A binder for this site on an OsmC family protein from Streptomyces faces two kinds of chemistry at once. The helical surface presents arginines, which are charged and costly to strip of water, close to small nonpolar side chains and the rings of histidine and tyrosine. A nanobody has to accommodate them all with a few short loops.

Target sequence: MELFIASVASCTAHYAGRYLDRHGLSRDGLTVRADFRMADDRPARVASLSMTVHAPSLPAERLTALRAVVSHCTVSNTLADAPDMRVHVRREPDSAETPQAVEHGRVDAG

Starting nanobody: QVQLVESGGGLVQVGGSLRLSCVVSGSVSIMLELGWYRQAPGKRREMVADIVFNGHSNYAGSVKGRFTISRDNAKKTSYLQMNNVKPEDTGVYYCRLDGDGDYWGQGTQVTVSS

In silico complex, binder last:
């Protein structure tokens, strides 16, 4: 659960920071806080997630634009329309000792 | 590859109107913000207007009330309606996209004559 929340917060921060950079604004003091609540019923899942972005350098007239940008990030779009997820389990890769990360272009947990 | 193609530039008389268009071609996964910038001879490139995907727009103070930015998400196009133009509006106008990267068009010349 904590990794999922951290990933959403990191994506939010990335988009906020990129917006600031593109408009010549300082990233100083940029922070993102995540607050979440678990569902009361089954299956266990996050029921609500609230991201608070503090951007001290942002002019007041750009508040609505920044909110839109960080809310429309790839993570938010993915959560709104869940991907087709598959899990493959294998006993023996050629190096069948321990789970391993591959060394390029993809993300492995291990 | 992503390309931004501006059109609609040209000569316009003081007090007149001109509409610029910017068409985004190629595959982009996300189009967050489209913008218009301008550069007059001997000056720095400056923001004119920008618009995020949901329609919220921001303007430079010098063009507020005279220029209107809009976008058509289905056509992947940004528009800049320039009304009541002034000599200081003369310059090269550039389209900018904040998408999966930062993209610029090649520019279109706008010249305001008296």

Every structure and outcome here is computed, and none has been confirmed by experiment. Residues are numbered sequentially along each chain, without an antibody numbering scheme.

At the start, the binder's CDR1 loop meets target Tyr15, His23 and His72, CDR2 lies along the target from Arg62 to His72, and CDR3 faces target Arg18 and Arg22. Each trial modifies the working design, meaning the best so far, and is compared with it.

## Trial 1: D50K + N58I + D98W

Binder Asp50 forms a salt bridge with target Arg62, which binder Asn58 also touches, while binder Asp98 pairs with target Arg18 and Arg22. D50K + N58I + D98W is predicted to destabilize the complex severely. No reliable binding geometry emerges. Removing two acids and placing a lysine near an arginine probably spoils the charge match, and the edits are dropped.

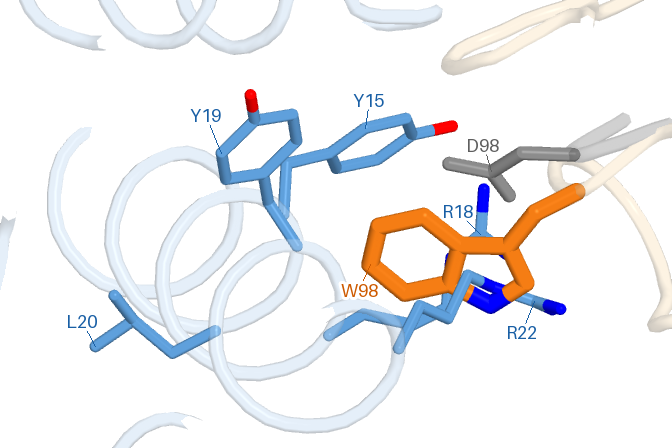
D98W overlaid on the earlier pose, with the old side chain gray, the new one orange, and target residues including Arg18 and Arg22 blue. Here and below, any dashes link polar atoms that lie close in one sampled model; only those that persist from model to model count as bonds in the text.

## Trial 2: E33L + D98S

E33L + D98S replaces a glutamate that hydrogen-bonds to target His23 and the aspartate that bridges target Arg18 and Arg22. The variant is predicted to bind far more weakly, and its placement is uncertain. Neither leucine nor serine can supply a carboxylate's charge, which may be the cause.

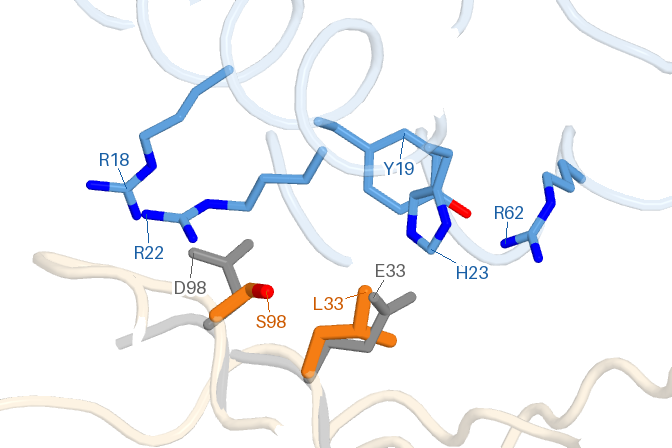
E33L + D98S overlaid on the earlier pose, near target Arg18, Arg22 and His23.

## Trial 3: I30Y + L32F + D98Y

Three aromatic rings arrive with I30Y + L32F + D98Y. Binder Ile30 and Leu32 rest against target His72, the leucine also touches target Tyr15, and binder Asp98 holds its two arginines. The set is predicted to be deleterious, so the starting design stays. Without a dependable pose, crowding and lost charge pairing are only possible explanations.

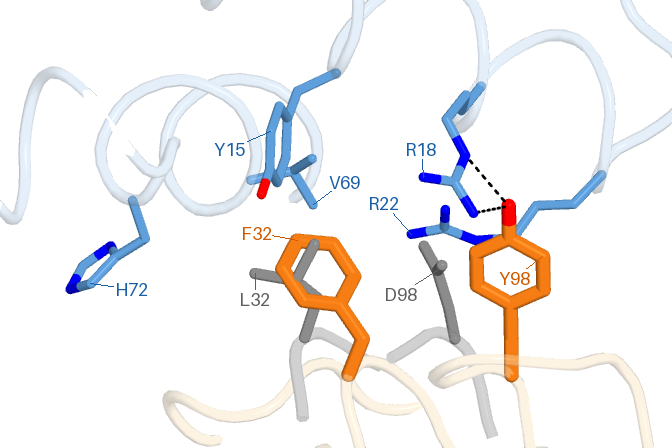
L32F + D98Y with target Tyr15, Arg18, Arg22 and His72.

## Trial 4: L34M + H56S + D100Y

In the binder, Leu34 has no lasting target contact, His56 lies against target Thr64 and Ala65, and Asp100 only grazes target Arg18. L34M + H56S + D100Y is expected to enhance affinity, and all three edits enter the working design.

The new Tyr100 packs against target Tyr15 and hydrogen-bonds to target Asn77 and the backbone of target His72. Binder Ser56 keeps the histidine's contacts, and Met34 stays out of the interface. Elsewhere, binder Asp50 gains contact with target His23, while Gly99 loses its backbone bond to target Arg18. Tyrosine, offering both a broad ring and a hydroxyl, is a plausible source of the gain, although it is not tested alone.

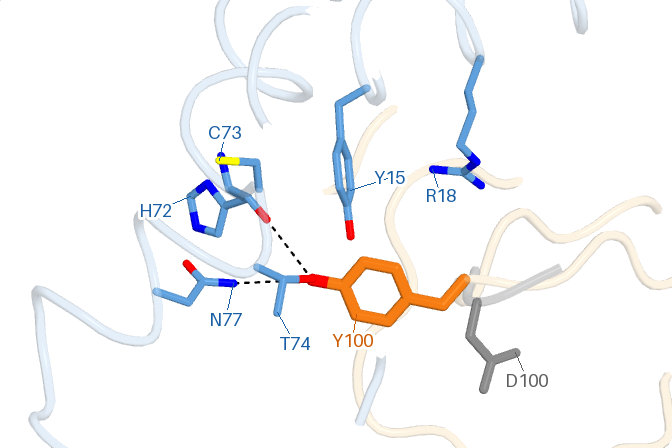
D100Y among target Tyr15, His72, Thr74 and Asn77.

## Trial 5: V52N + Y100V

V52N + Y100V changes the valine touching target Ala65 and the tyrosine spanning target Tyr15, His72 and Asn77. The pair is predicted to be very harmful. Binder Asn52 adds a hydrogen bond to the backbone of target Ala65, but Val100 retains none of the tyrosine's contacts, bonding only through its backbone to target Arg18. Valine presumably lacks the reach, and it has no hydroxyl.

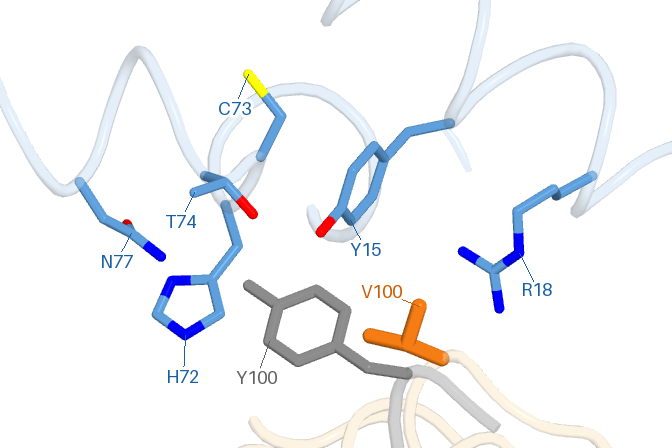
Y100V beside target Tyr15, Arg18, His72 and Asn77.

## Trial 6: F53I + N58V

Binder Phe53 covers target Ala68 and His72, and binder Asn58 leans on target Arg62. With F53I + N58V, the nanobody is predicted to bind more tightly, and both edits are kept.

Ile53 touches only target His72, while Val58 meets target Glu61 as well as Arg62. Binder Tyr100 gains target Thr74, though Leu32 loses target Tyr15 and Ser56 loses target Ala65. Valine may suit the hydrocarbon stems of its charged neighbours, but such mixed changes leave the cause open.

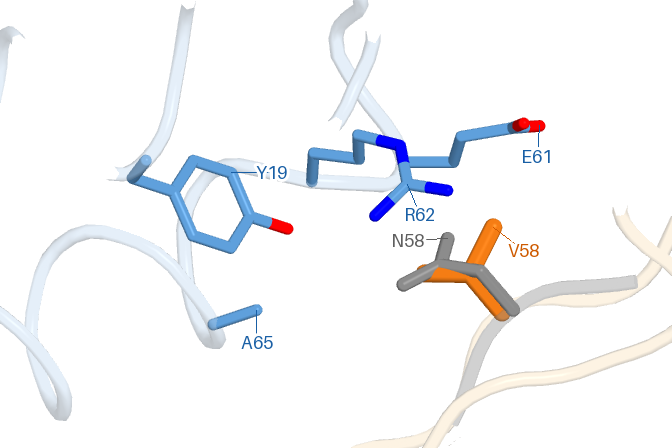
N58V next to target Glu61 and Arg62.

## Trial 7: N54V + R96P + Y100I

N54V + R96P + Y100I alters an asparagine touching target Ala68, an arginine bonded to the backbone of target Arg22, and the tyrosine beside target Tyr15. A large reduction in affinity is expected, and the binder has no well-defined position. Proline may distort CDR3, and isoleucine cannot reproduce the tyrosine's hydrogen bonds.

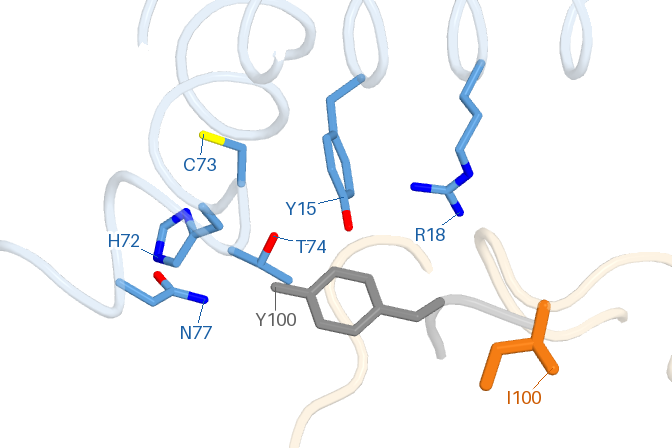
Y100I overlaid on the earlier pose, near target Tyr15, His72 and Asn77.

## Trial 8: I30N + S56F

Binder Ile30 contacts target His72, and binder Ser56 now contacts only target Thr64. I30N + S56F is predicted to stabilize the complex and joins the working design.

Phe56 lies across target Thr64 and Ala65, whereas Asn30 just brushes target Asn77. Binder Leu32 regains target Tyr15, and Asp98 gives up its salt bridge to target Arg22. A flat ring may cover these short helix side chains better than serine does, though either edit could contribute.

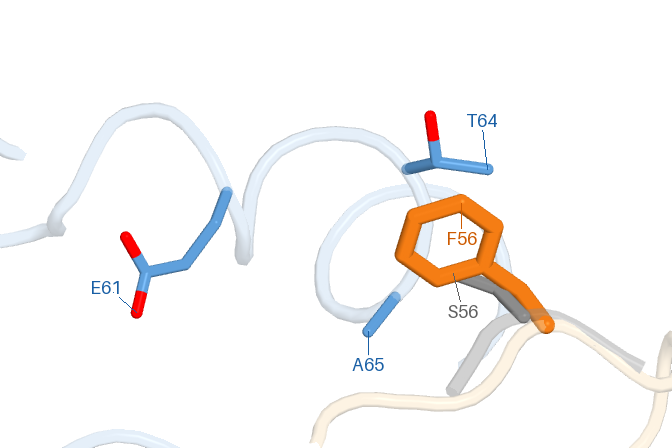
S56F with target Glu61, Thr64 and Ala65.

## Trial 9: V58W + Y100S

V58W + Y100S enlarges the residue on target Arg62 and shrinks the one contacting target Tyr15, His72, Thr74 and Asn77. Much weaker binding is predicted. Binder Trp58 hydrogen-bonds to target Glu61 and still touches the arginine, but Ser100 scarcely reaches target Tyr15 and Arg18. The missing tyrosine seems to outweigh the contacts gained here and elsewhere.

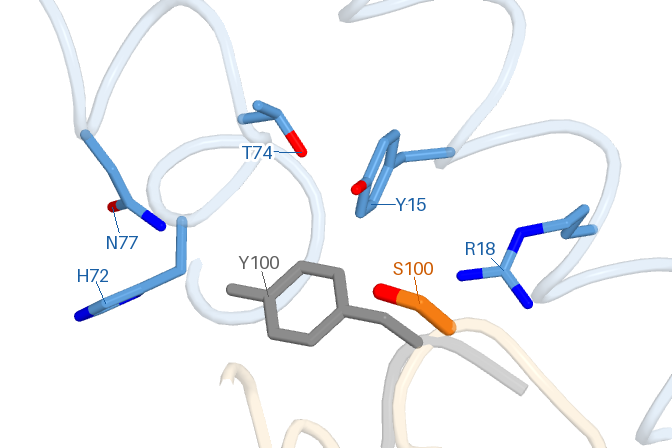
Y100S near target Tyr15, Arg18, His72 and Asn77.

## Trial 10: F56Y + D102Y

Binder Phe56 sits on target Thr64 and Ala65, and binder Asp102 pairs with target Arg22. F56Y + D102Y is predicted to be strongly deleterious. Both new tyrosines find hydrogen bonds, Tyr56 to the backbone of target Glu61 and Tyr102 to target Arg18. However, the salt bridge disappears, binder Arg96 and Tyr100 lose their bonds to the target backbone, and Tyr100 leaves target Tyr15. The new bonds appear to come at the expense of how CDR3 is seated.

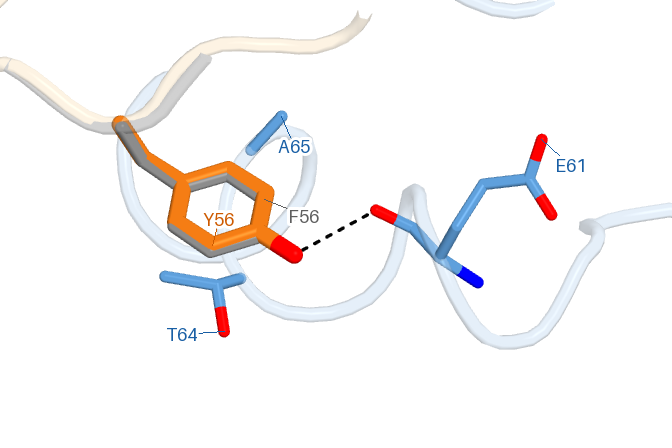
F56Y beside target Glu61, Thr64 and Ala65.

## Trial 11: L32D + E33L

L32D + E33L reverses the order of a nonpolar and an acidic residue. The leucine touches target Tyr15 and His72, and the glutamate now engages target Arg22 as well as His23. The exchange is predicted to destabilize the complex greatly, leaving no trustworthy pose. It probably puts charge where packing is needed while depriving the arginine of a partner.

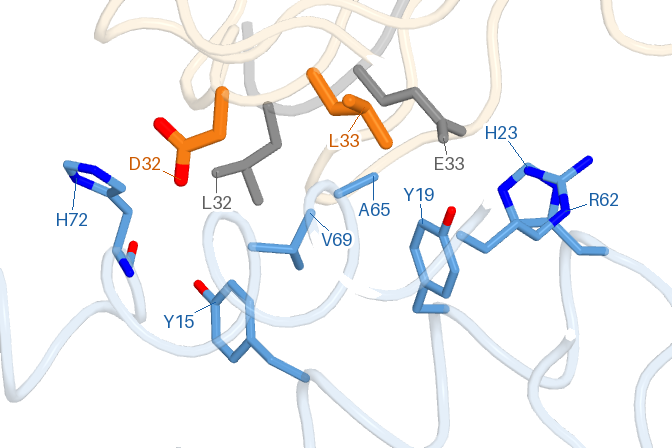
L32D + E33L with target Tyr15, Tyr19, His23 and His72.

## Trial 12: F56Y + V58E

Binder Phe56 covers target Thor64's neighbour Ala65 and Thr64 itself, while binder Val58 rests on target Arg62. F56Y + V58E is expected to reduce affinity sharply. Those contacts all survive, so lost packing does not explain the result. Binder Glu58 also touches target Glu61, and repulsion between the acids is one possibility.

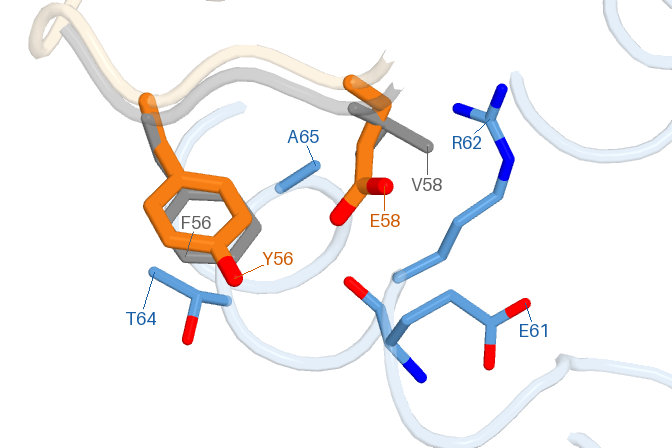
F56Y + V58E near target Glu61, Arg62, Thr64 and Ala65.

## Trial 13: I53K + F56I + Y100V

I53K + F56I + Y100V replaces the isoleucine on target His72, the ring over target Thr64 and Ala65, and the tyrosine bonded to target His72 and Asn77. Together they are predicted to be very harmful. Binder Ile56 preserves the ring's contacts, but Lys53 finds no steady partner and Val100 merely skims target Arg18. The likely cost is the withdrawal of two side chains from around target His72.

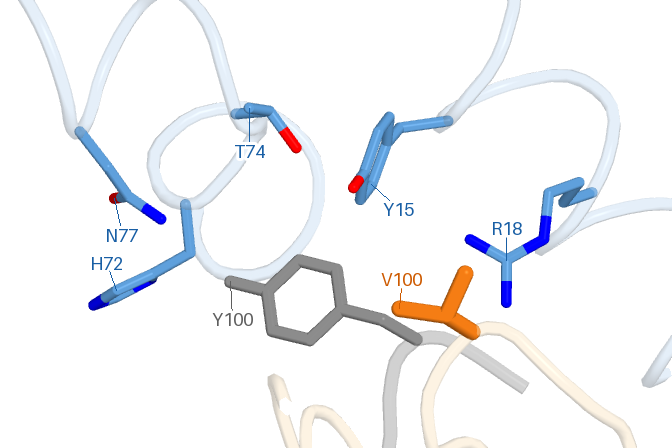
Y100V with target Tyr15, Arg18, His72 and Thr74.

## Trial 14: E33D + F56I + L97A

Binder Glu33 engages target Arg22 and His23, Phe56 covers target Thr64 and Ala65, and Leu97 has marginal contact with target Arg22. After E33D + F56I + L97A, the nanobody is predicted to bind much more weakly and cannot be placed reliably. Aspartate keeps the charge but may fall short of the glutamate's partners, although the other edits could be responsible.

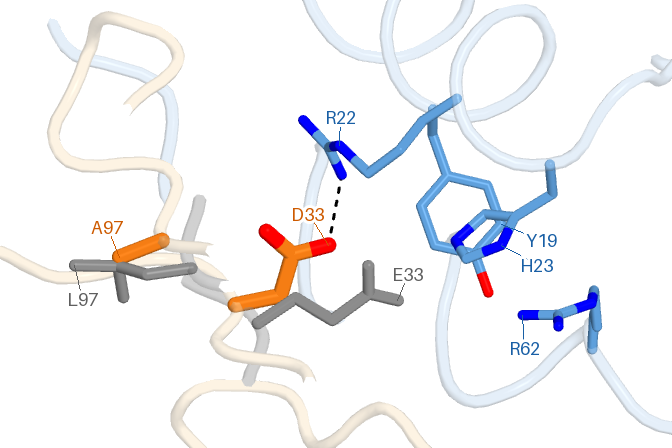
E33D + L97A near target Tyr19, Arg22 and His23.

## Trial 15: D50E + V58E

Both positions in D50E + V58E face target Arg62, the aspartate forming a salt bridge and the valine packing against it. The prediction is a strongly destabilized complex. Binder Glu50 keeps the bridge and bonds to target His23, while Glu58 trades the arginine for target Glu61. Binder Val52 loses target Val69, and Tyr100 loses target Thr74. As in trial 12, adjacent acids may be unfavorable.

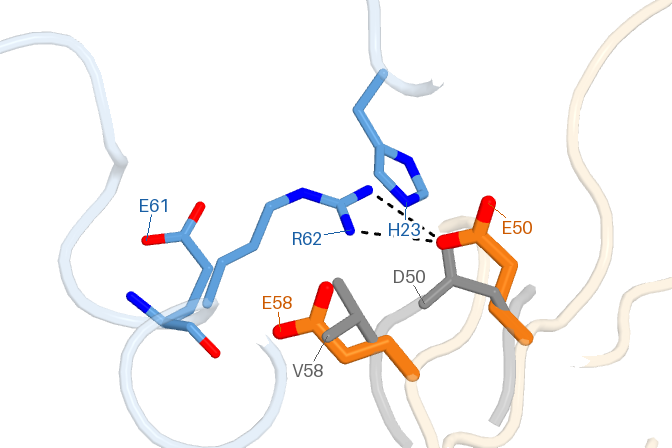
D50E + V58E with target His23, Glu61 and Arg62.

## Trial 16: V52H + D98E

Binder Val52 fits against target Ala65 and Val69, while binder Asp98 pairs with target Arg18 and touches Arg22. V52H + D98E is predicted to be highly deleterious, with no convincing pose. Histidine may be too large or polar for this nonpolar patch, consistent with the result for the variant carrying asparagine there.

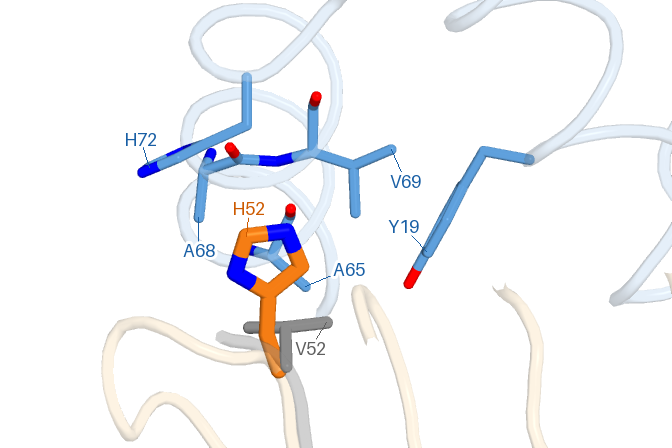
V52H overlaid on the earlier pose, near target Ala65, Ala68 and Val69.

## Trial 17: D98S + D102S

D98S + D102S removes the CDR3 acids paired with target Arg18 and Arg22, respectively. It is expected to reduce affinity. Binder Ser98 still touches target Arg22, Ser102 has no lasting contact, and Tyr100 leaves target Tyr15. The lost salt bridges probably account for the decline, perhaps cushioned by new backbone hydrogen bonds from binder Gly99 and Tyr100 to target Arg18.

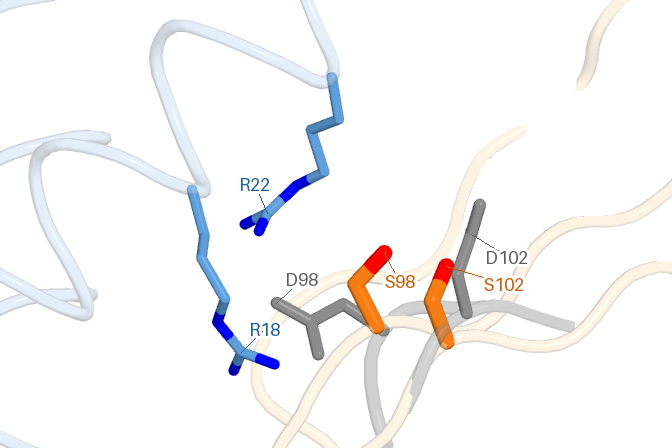
D98S + D102S facing target Arg18 and Arg22.

## Trial 18: L32F + F56D

Binder Leu32 lies against target Tyr15 and His72, and Phe56 against target Thr64 and Ala65. L32F + F56D is predicted to be very harmful. Phe32 keeps the leucine's partners, but Asp56 hardly reaches target Thr64. Binder Glu33 picks up target Tyr19 and Arg62, while Tyr100 loses target His72 and Thr74. This suggests a shifted binder, whether from added bulk at position 32 or lost packing at 56.

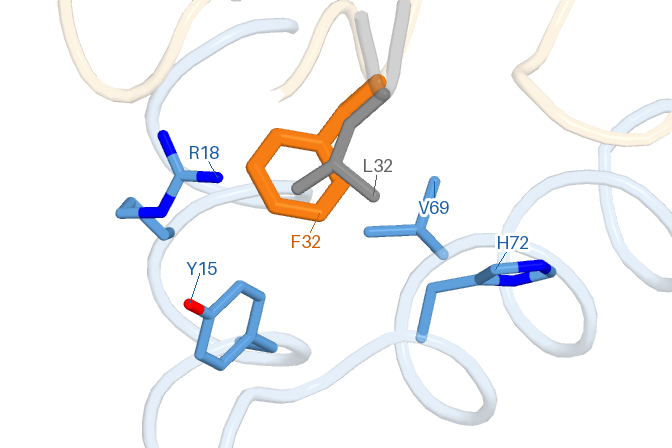
L32F among target Tyr15, Val69 and His72.

## Trial 19: D98E + D102K

D98E + D102K lengthens the acid paired with target Arg18 and reverses the charge paired with target Arg22. Far weaker binding is predicted, and the working design stands. Binder Glu98 bridges both arginines, but Lys102 sits close to the positive charge of target Arg18, and binder Arg96 and Tyr100 lose their bonds to the target backbone. Repulsion plausibly unsettles the loop.

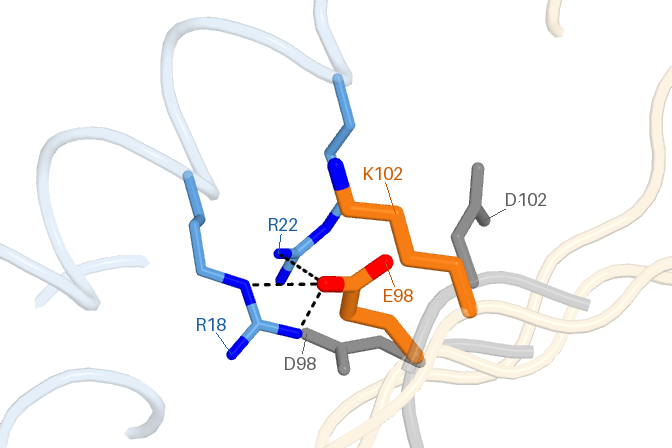
D98E + D102K beside target Arg18 and Arg22.

## What the target asks of a binder

The best design is the one from trial 8, carrying I30N + L34M + F53I + H56F + N58V + D100Y. It is predicted to bind much more tightly than the starting nanobody, with moderate confidence in the modelled interface.

Final sequence: QVQLVESGGGLVQVGGSLRLSCVVSGSVSNMLEMGWYRQAPGKRREMVADIVINGFSVYAGSVKGRFTISRDNAKKTSYLQMNNVKPEDTGVYYCRLDGYGDYWGQGTQVTVSS

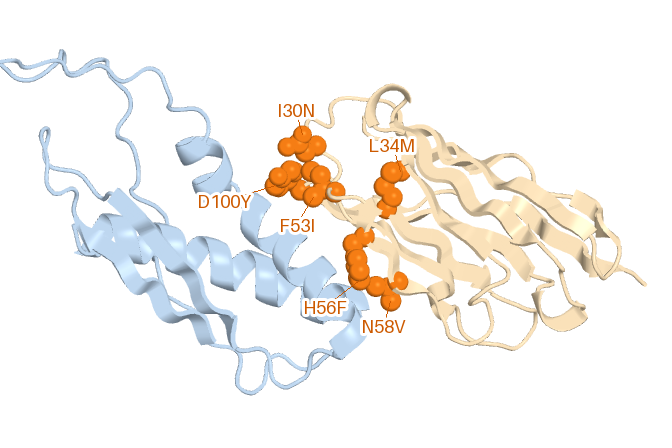
The final complex, with the target pale blue, the binder pale orange, and side chains that differ from the start as orange spheres.

The predictions favor tyrosine at binder position 100, where it packs against target Tyr15 and Thr74 and hydrogen-bonds to target Asn77 and the His72 backbone. They also favor nonpolar cover for the helices: leucine at 32 and isoleucine at 53 on target His72, a compact valine at 52 on target Ala65 and Val69, phenylalanine at 56 over target Thr64 and Ala65, and valine at 58 against target Arg62.

Around this packing, the favored design meets arginines with acids. Binder Asp98 pairs with target Arg18, binder Glu33 and Asp102 with target Arg22, and binder Asp50 with target Arg62. Binder Arg96 adds a hydrogen bond to the backbone of target Arg22.

The predictions disfavor variants that remove or reverse those acidic charges, shrink binder Tyr100, make position 52 polar, or place an acid at 32, 56 or 58. Because every trial combines edits, each single-position preference remains an inference. Across them, an added hydrogen bond is predicted to be a poor exchange for established packing and charge pairs.